Researcher: How does an antibody grip a largely helical surface where lysine, arginine and glutamate lie beside small hydrophobic patches? It has to cover the nonpolar parts without stranding a charge. The target is a DUF302 domain-containing protein from Exiguobacterium.

Target sequence: MFDYTVTSHHDLDRVMTQLKQALSEASFGVLWEFDLAKKFEEKELSFAENYHILEVCQPKEAHRVVSHDLRAGYFLPCKIVVYTEDGQTKIGMPKPTALMDLADEAALQTVAEEVEHTLRHVIDQSAQ

Starting Fv: VH: EVQLVQSGAEVKKPGASVKVSCKASGYTFTDIDMHWVRQAPGQGLEWIGGIMLFFDTTFYRRKFQGRVTMTADTSTSTVYMELSSLRSEDTAVYYCARDLDLSSSAFYWGQGTLVTVSS VL: DVQVTQSPSSLSASVGDRVTITCRSSESLSRYLGIQYLSWYLHKPGKAPQLLIYEADNLESGVPDRFSGSGSGTDFTLTISSLQPEDFATYYCQQELSKPYTFGQGTKVEIK

Predicted structure:
């Protein structure tokens, strides 16, 4: 499974607020937030769900990793998606370990494991 | 030259609030996280919380949540810490600190501000 | 929360002595690339704390080379190779791996 996805009983706005708070506590910030459903509406494409894409970063760790291996930037910033499905809010990400498995590099795999552990906790907190 | 200059000593009564300022200079203010640490008489150092200025987000130690607010004014390169519902055990020297650089979260410290809470 | 514990809580020493202070973490402070998220500070009453060592073994600019740091994972050491009169102070270790950031309880180095 490439993804880590959880379901929340809270609405999307509450989940988004909790996610940003949990990210801050883990020293991650939101670099960019994109409302994809709004973009579809602007392009006159119908879409029934809310769908937010966030790019998140812990700048100090990103700097350390990219400074030692420039290819690490291929997988940065980390992506988290918050969307609605069947009246429920979902929060998910591609697993960093699944992405770094393609690179076949032990140092990148160690980084991916640490980031994944942190972001799983962030996602779990945002769902509660 | 990097400098963190804090506001002067304060004397407060129990139940009041205090707002301590920390003016930064000599570096790009919004690049570096800022923190607040205190030391009560005869005690060790206690981290209170901080602000990630680039993201304009705050993080507080659980013990202080609900009583502490940290803010920044980018136009004056100043961070503030406000602690409310003061008690005698809040008597301490309050330090602002910044991260050492973009990579390390070791601290570079301001001179400290004594806050005395007494009736 | 990650806890760090210093040993000893205090010690008495003479000028010229070798002093060793230890810091033990409840969790590994090692991350990828071998980075150790532990710092050492010197603190005197009425003064700001002074950074001595960052990332376990890096000497901060302007700090005398009689100070050194070592260790990894959960066990760390600050060494003063030859104690000087200005070194009588309280020393703190700090972990900055995860919030809340935490300090050791301090080690007071006193003149014998």
């Amino acid at each position: 499974m490439f993804d880590y996805t959880v379901t929340s009983h809270h609405d999307l706005d509450r989940v988004m607020t909790q996610l940003k708070q949990a990210l801050s506590e883990a020293s991650f910030g939101v670099l960019w937030e994109f409302d994809l459903a709004k973009k579809f509406e602007e392009k006159e494409l119908s879409f029934a769900e809310n769908y937010h894409i966030l790019e998140v970063c812990q700048p100090k760790e990103a700097h350390r990793v990219v400074s030692h291996d420039l290819r690490a930037g291929y997988f940065l910033p980390c992506k988290i998606v918050v969307y609605t499905e069947d009246g429920q809010t979902k929060i998910g990400m591609p697993k960093p370990t699944a992405l770094m498995d393609l690179a076949d590099e032990a140092a990148l795999q160690t980084v991916a494991e640490e980031v994944e552990h942190t972001l799983r906790h962030v996602i779990d907190q945002s769902a509660q | 030259e990097v400098q963190l200059v804090q506001s002067g000593a304060e004397v407060k009564k129990p139940g009041a609030s205090v707002k301590v300022s920390c003016k930064a200079s000599g570096y790009t203010f919004t690049d570096i996280d800022m923190h607040w640490v205190r030391q009560a008489p005869g005690q060790g150092l206690e981290w209170i919380g901080g602000i990630m200025l680039f993201f304009d987000t705050t993080f507080y130690r659980r013990k202080f949540q609900g009583r502490v607010t940290m803010t920044a004014d980018t136009s004056t390169s100043t961070v503030y810490m406000e602690l409310s519902s003061l008690r005698s055990e809040d008597t301490a020297v309050y330090y602002c600190a910044r991260d050492l650089d973009l990579s390390s979260s070791a601290f570079y410290w301001g001179q400290g501000t004594l806050v005395t809470v007494s009736s | 929360d990650v806890q760090v514990t210093q040993s000893p809580s205090s010690l008495s020493a003479s000028v010229g002595d070798r002093v060793t202070i230890t810091c033990r973490s409840s969790e590994s402070l090692s991350r990828y690339l071998g980075i150790q998220y532990l710092s050492w500070y010197l603190h005197k009453p009425g003064k700001a704390p002074q950074l001595l060592i960052y990332e376990a073994d890096n000497l901060e600019s302007g700090v005398p080379d009689r100070f050194s740091g070592s260790g990894s994972g959960t066990d760390f050491t600050l060494t003063i190779s030859s104690l000087q009169p200005e070194d009588f102070a309280t020393y703190y270790c700090q972990q900055e791996l995860s919030k809340p950031y935490t300090f050791g309880q301090g080690t007071k180095v006193e003149i014998k």

Modeller: Every structure here is predicted, and the binding outcomes are computed from those models, not measured. Binder residues carry HC or LC for the heavy or light chain, and unmarked residues are the target's. Numbering runs sequentially along each chain.

Researcher: Round one is HC D101E, in CDR-H3, where the aspartate has a backbone hydrogen bond with Lys60. Should I worry about binding?

Modeller: Yes, it is predicted to worsen. The variant has no reliable placement, so I can only suggest that a longer side chain fits this loop poorly. The start remains the reference, our best design so far.

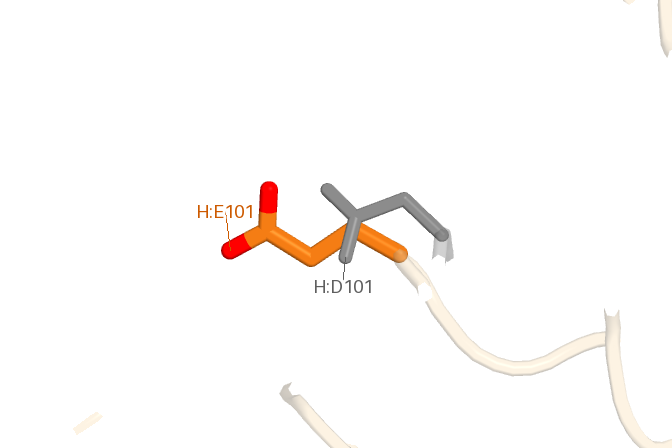
HC D101E, with the old side chain gray and the new one orange; target residues, blue in the close-ups, are too distant to appear here. Throughout, dashed lines are the polar contacts of just the one model drawn; only those that persist from model to model count as bonds in the text.

Researcher: HC Thr57 in CDR-H2 just grazes Ser24. Is the binder improved by HC T57L?

Modeller: It appears not; predicted binding worsens. The leucine's position is uncertain, and so faint an original contact doesn't explain the loss.

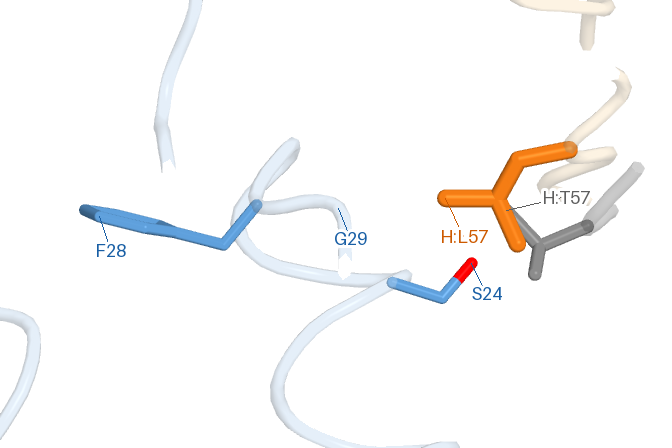
HC T57L with target Ser24, Phe28 and Gly29.

Researcher: HC Ser105 in CDR-H3 brushes Lys60. After HC S105Y, does the Fv bind more or less avidly?

Modeller: More avidly, by prediction, so this becomes the reference. The tyrosine lies against Lys60 and hydrogen-bonds to Glu61. Its ring probably covers the lysine's hydrocarbon stem while its hydroxyl reaches a partner too distant for serine. Elsewhere, HC Ser104 gains a backbone hydrogen bond with Lys60, though LC Arg31 loses its salt bridge to Glu114.

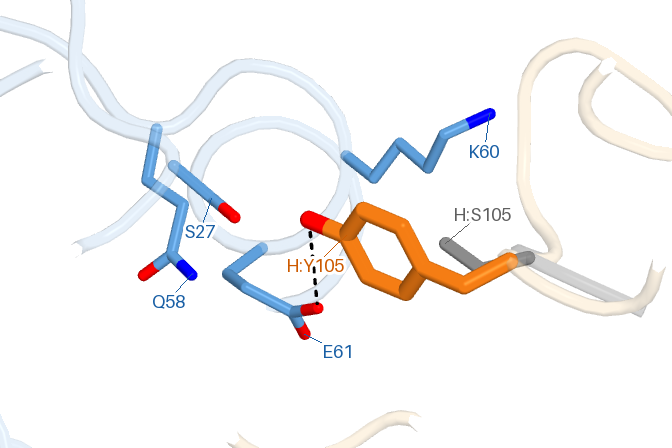
HC S105Y with target Ser27, Gln58, Lys60 and Glu61.

Researcher: LC Tyr37 in CDR-L1 rests against Glu61 and hydrogen-bonds to it and Arg64. Could LC Y37N hurt?

Modeller: Yes, binding is predicted to weaken. Asparagine makes no lasting contact, probably because it is too short, and LC Leu33 leaves Val65. LC Arg31 regains its salt bridge, but the reference stands.

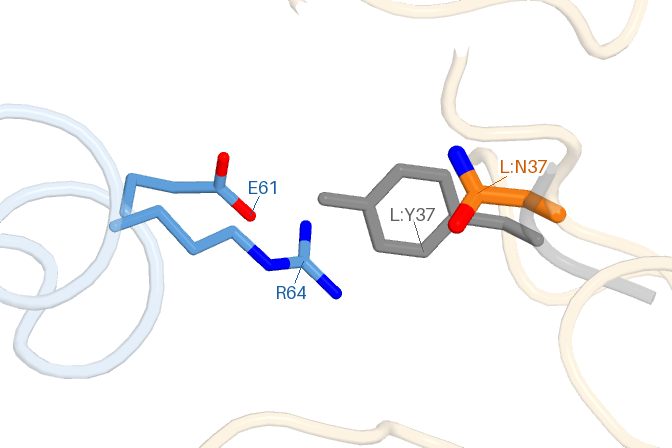
LC Y37N with target Glu61 and Arg64.

Researcher: HC M52R + LC Y37L replaces that same tyrosine and a CDR-H2 methionine lying against Ser24 and Ser27. Is that an improvement?

Modeller: It appears not; predicted binding is far worse, with no dependable arrangement of the complex. Arginine may be hard to bury there, and leucine cannot form the tyrosine's side-chain hydrogen bonds, but the two effects can't be separated.

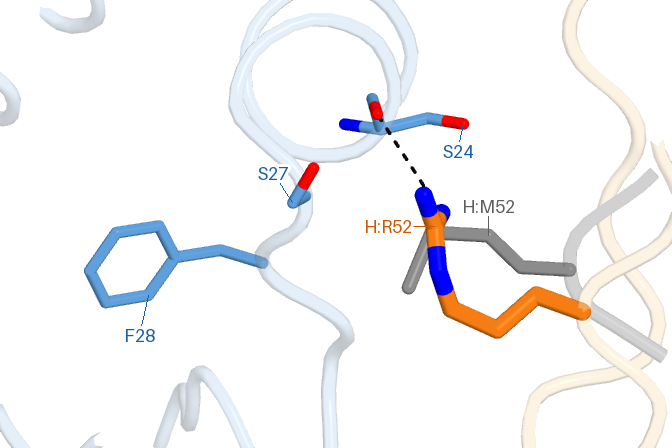
HC M52R with target Ser24, Ser27 and Phe28.

Researcher: HC Phe55 in CDR-H2 nestles against Gly29, Val30, Leu31 and Pro59. Is binding tighter or looser after HC F55R?

Modeller: Much looser, the prediction says. The new contacts are unresolved, but this strand and proline form a nonpolar patch, which would offer arginine little in return for shedding its water.

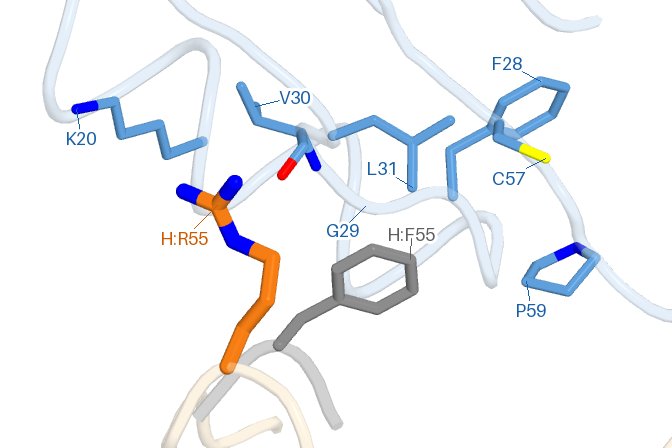
HC F55R laid onto the earlier design's pose, with target Gly29, Val30, Leu31 and Pro59.

Researcher: LC Y37H + LC S98L changes the tyrosine that bonds to Glu61 and Arg64, plus a CDR-L3 serine with no stable target contact. Should I be concerned?

Modeller: No, the pair is expected to enhance binding, and both edits enter the reference. LC His37 only skims Glu61, while LC Leu98 settles against Ala26. HC Phe54 now meets Leu31 and HC Tyr105 bonds to Gln58, although CDR-H2 loses hydrogen bonds to Ser24. Added nonpolar contact may outweigh the lost bonds, but neither edit can take the credit alone.

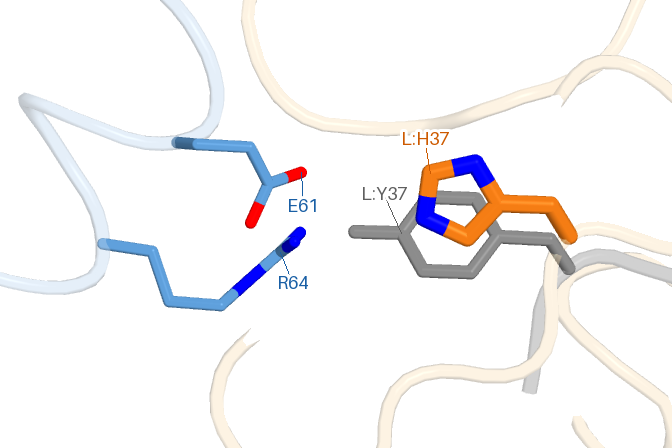
LC Y37H with target Glu61 and Arg64.

Researcher: HC Tyr105 now bonds to Gln58 and Glu61 and lies against Lys60 and Glu61. LC Lys99 in CDR-L3 bonds to the backbones of Ser24 and Glu25 and leans on Glu25. Does HC Y105L + LC K99L help?

Modeller: It appears not; computed binding falls sharply, and no trustworthy pose emerges. Leucine side chains offer no hydrogen bonds, which may matter at either site.

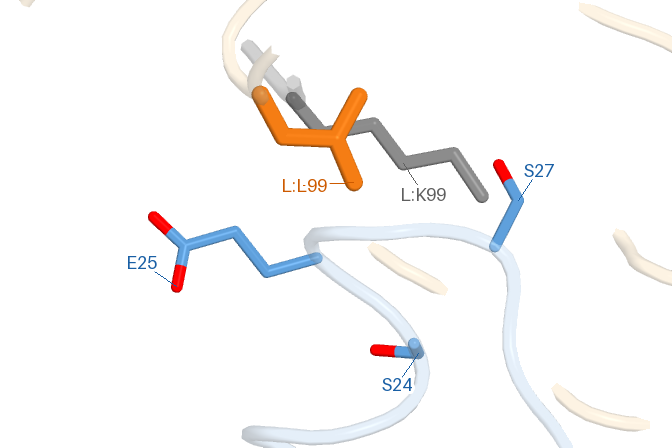
LC K99L laid onto the earlier design's pose, with target Ser24, Glu25 and Ser27.

Researcher: From those same contacts, does HC Y105S + LC K99H bind more or less avidly?

Modeller: Far less avidly, by prediction, again without a clear geometry. Polarity alone seems insufficient. Serine has already ranked below tyrosine at HC 105, so it probably contributes, while the histidine's share is unknown.

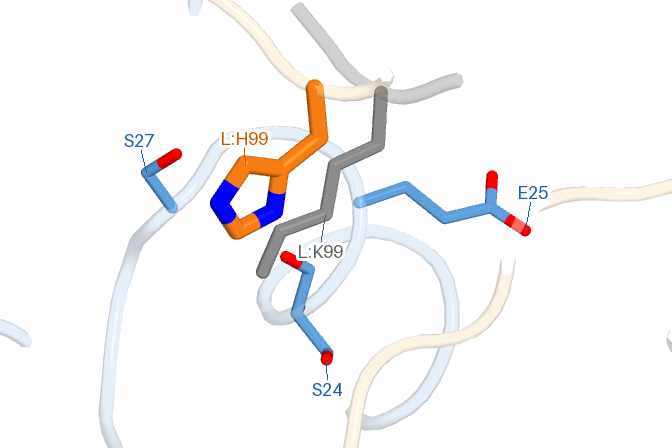
LC K99H with target Ser24, Glu25 and Ser27.

Researcher: In the reference, LC Arg31 of CDR-L1 has only a glancing contact with Glu114. Is LC R31G a risk?

Modeller: Yes, binding is predicted to worsen. Glycine still grazes Glu114 and LC Leu33 picks up Val65, so the contacts don't explain it. A floppier loop or the loss of positive charge near the glutamates might.

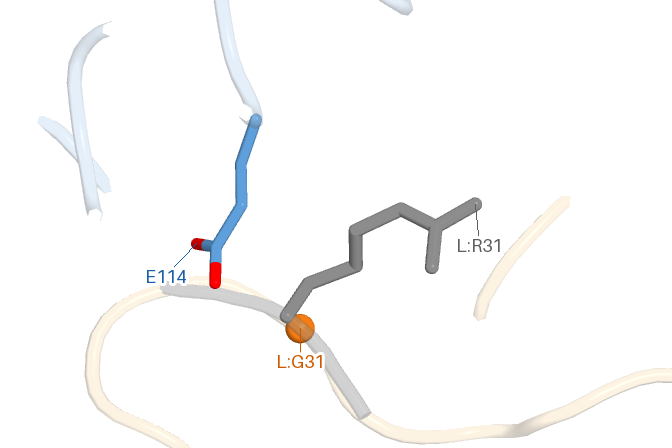
LC R31G with target Glu114.

Researcher: HC Asp101 still has its backbone hydrogen bond with Lys60. Is the binder improved by HC D101Q?

Modeller: It appears not; modelled binding worsens. The backbone bond survives, but HC Tyr105 loses its hold on Glu61. Glutamate and glutamine are both longer than aspartate and both fare worse, so a short side chain may help shape CDR-H3.

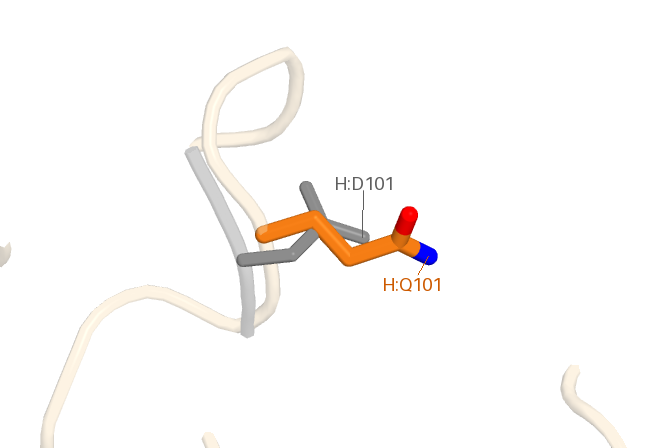
HC D101Q, with no target residue near enough to be drawn.

Researcher: LC Tyr32 in CDR-L1 touches Glu61, Glu114 and Val115, with a backbone hydrogen bond to Glu114. Is binding stronger or weaker after LC Y32F?

Modeller: Apparently neither; predicted binding is about the same, and the reference stays. Phenylalanine keeps the backbone bond and shifts to Arg64, Val65, His68, Ala107 and Val111. The hydroxyl seems dispensable.

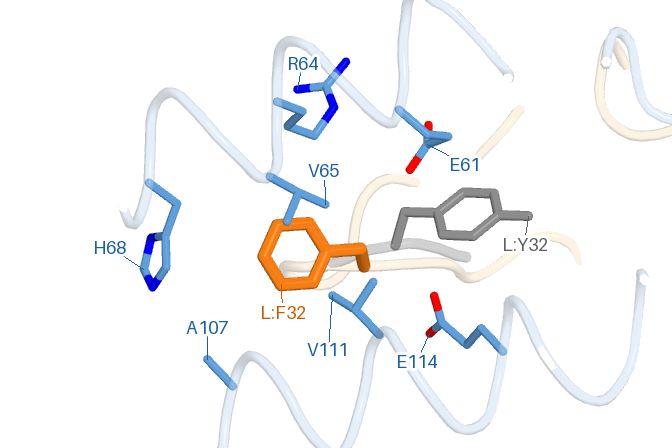
LC Y32F with target Arg64, Val65, His68, Ala107, Val111 and Glu114.

Researcher: HC Y105D + LC Y101K replaces the tyrosine at Gln58, Lys60 and Glu61, and a CDR-L3 tyrosine that hydrogen-bonds to Ser27. Should I worry?

Modeller: Yes, binding is predicted to be far worse, and the Fv can't be placed with confidence. Aspartate may be repelled by Glu61, and lysine may lack a charged partner near Ser27. Either edit could be responsible.

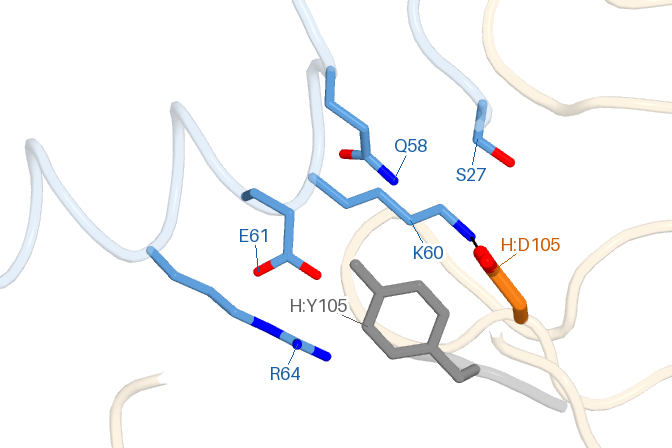
HC Y105D with target Gln58, Lys60, Glu61 and Arg64.

Researcher: Back at LC Tyr32, against Glu61, Glu114 and Val115, does LC Y32I improve the binder?

Modeller: It appears so; predicted binding strengthens, and this becomes the reference. Isoleucine keeps the backbone bond to Glu114 and fits against Glu61 and Val111. HC Ser103 gains hydrogen bonds to His63 and Arg64, and LC Arg31 meets Glu61 as HC Tyr105 releases it. A compact, branched side chain may let the loops settle better than either ring does.

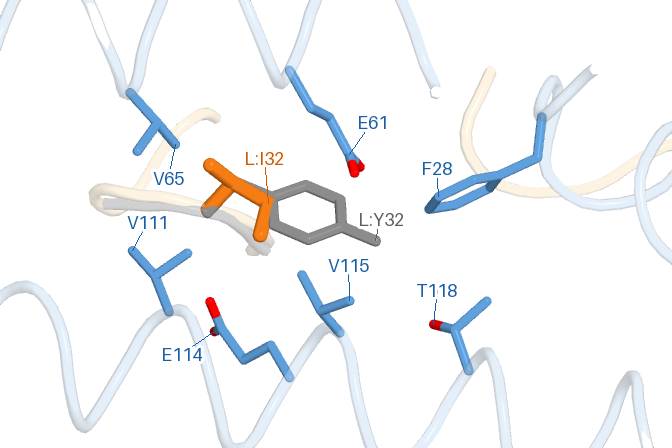
LC Y32I with target Glu61, Val111, Glu114 and Val115.

Researcher: Its neighbor LC Leu33 lies against Arg64, His68 and Val111. After LC L33D, is binding more or less avid?

Modeller: Much less avid, by prediction. Aspartate forms a salt bridge with Arg64 but sits close to the like charge of Glu114, and HC Ser103 loses its bond to His63. Repulsion and lost hydrophobic contact probably cost more than the salt bridge returns.

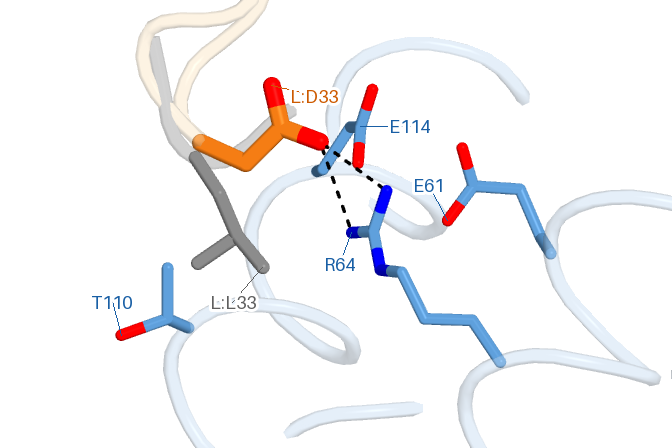
LC L33D, with the old binder laid onto the new pose beside target Glu61, Arg64, Thr110 and Glu114.

Researcher: Which design is best overall?

Modeller: The one carrying HC S105Y + LC Y32I + LC Y37H + LC S98L. It is predicted to bind far better than the start, with a confidently modelled interface.

Final sequence: VH: EVQLVQSGAEVKKPGASVKVSCKASGYTFTDIDMHWVRQAPGQGLEWIGGIMLFFDTTFYRRKFQGRVTMTADTSTSTVYMELSSLRSEDTAVYYCARDLDLSSYAFYWGQGTLVTVSS VL: DVQVTQSPSSLSASVGDRVTITCRSSESLSRILGIQHLSWYLHKPGKAPQLLIYEADNLESGVPDRFSGSGSGTDFTLTISSLQPEDFATYYCQQELLKPYTFGQGTKVEIK

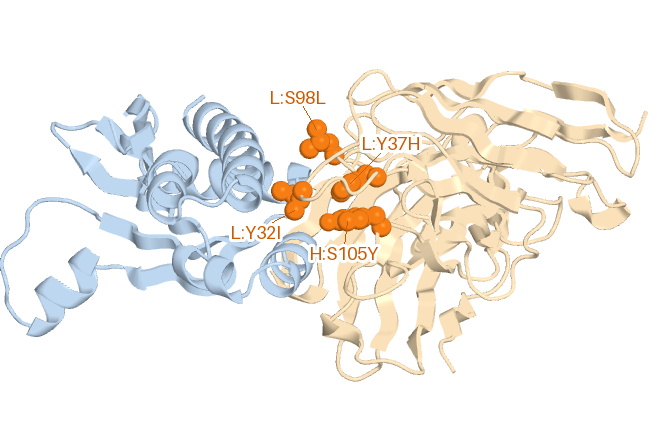
The whole final complex, with the target pale blue, the binder pale orange and the side chains that differ from the start as orange spheres.

Researcher: So what does this target want from a binder?

Modeller: On the heavy chain, the predictions favor a nonpolar ring at HC 55 over the Gly29 to Leu31 strand, and a tyrosine at HC 105 that covers Lys60 while reaching a polar partner. They prefer aspartate to its longer relatives at HC 101. The salt bridges from HC Asp99 to Lys60 and LC Glu55 to Arg64 appear in both the starting and final models, though no round tests them.

On the light chain, they favor aliphatic side chains at LC 32 and LC 33 near Val111, arginine over glycine at LC 31, and LC His37 together with LC Leu98. HC Met52, LC Lys99 and LC Tyr101 line the stretch from Ser24 to Ser27 and look worth keeping, although they change only in paired edits.

The predictions argue against putting charge on the hydrophobic contacts, placing an acid beside Glu114, or shortening LC 37 to asparagine on its own. Even on this charged surface, a new salt bridge may not repay the packing it displaces.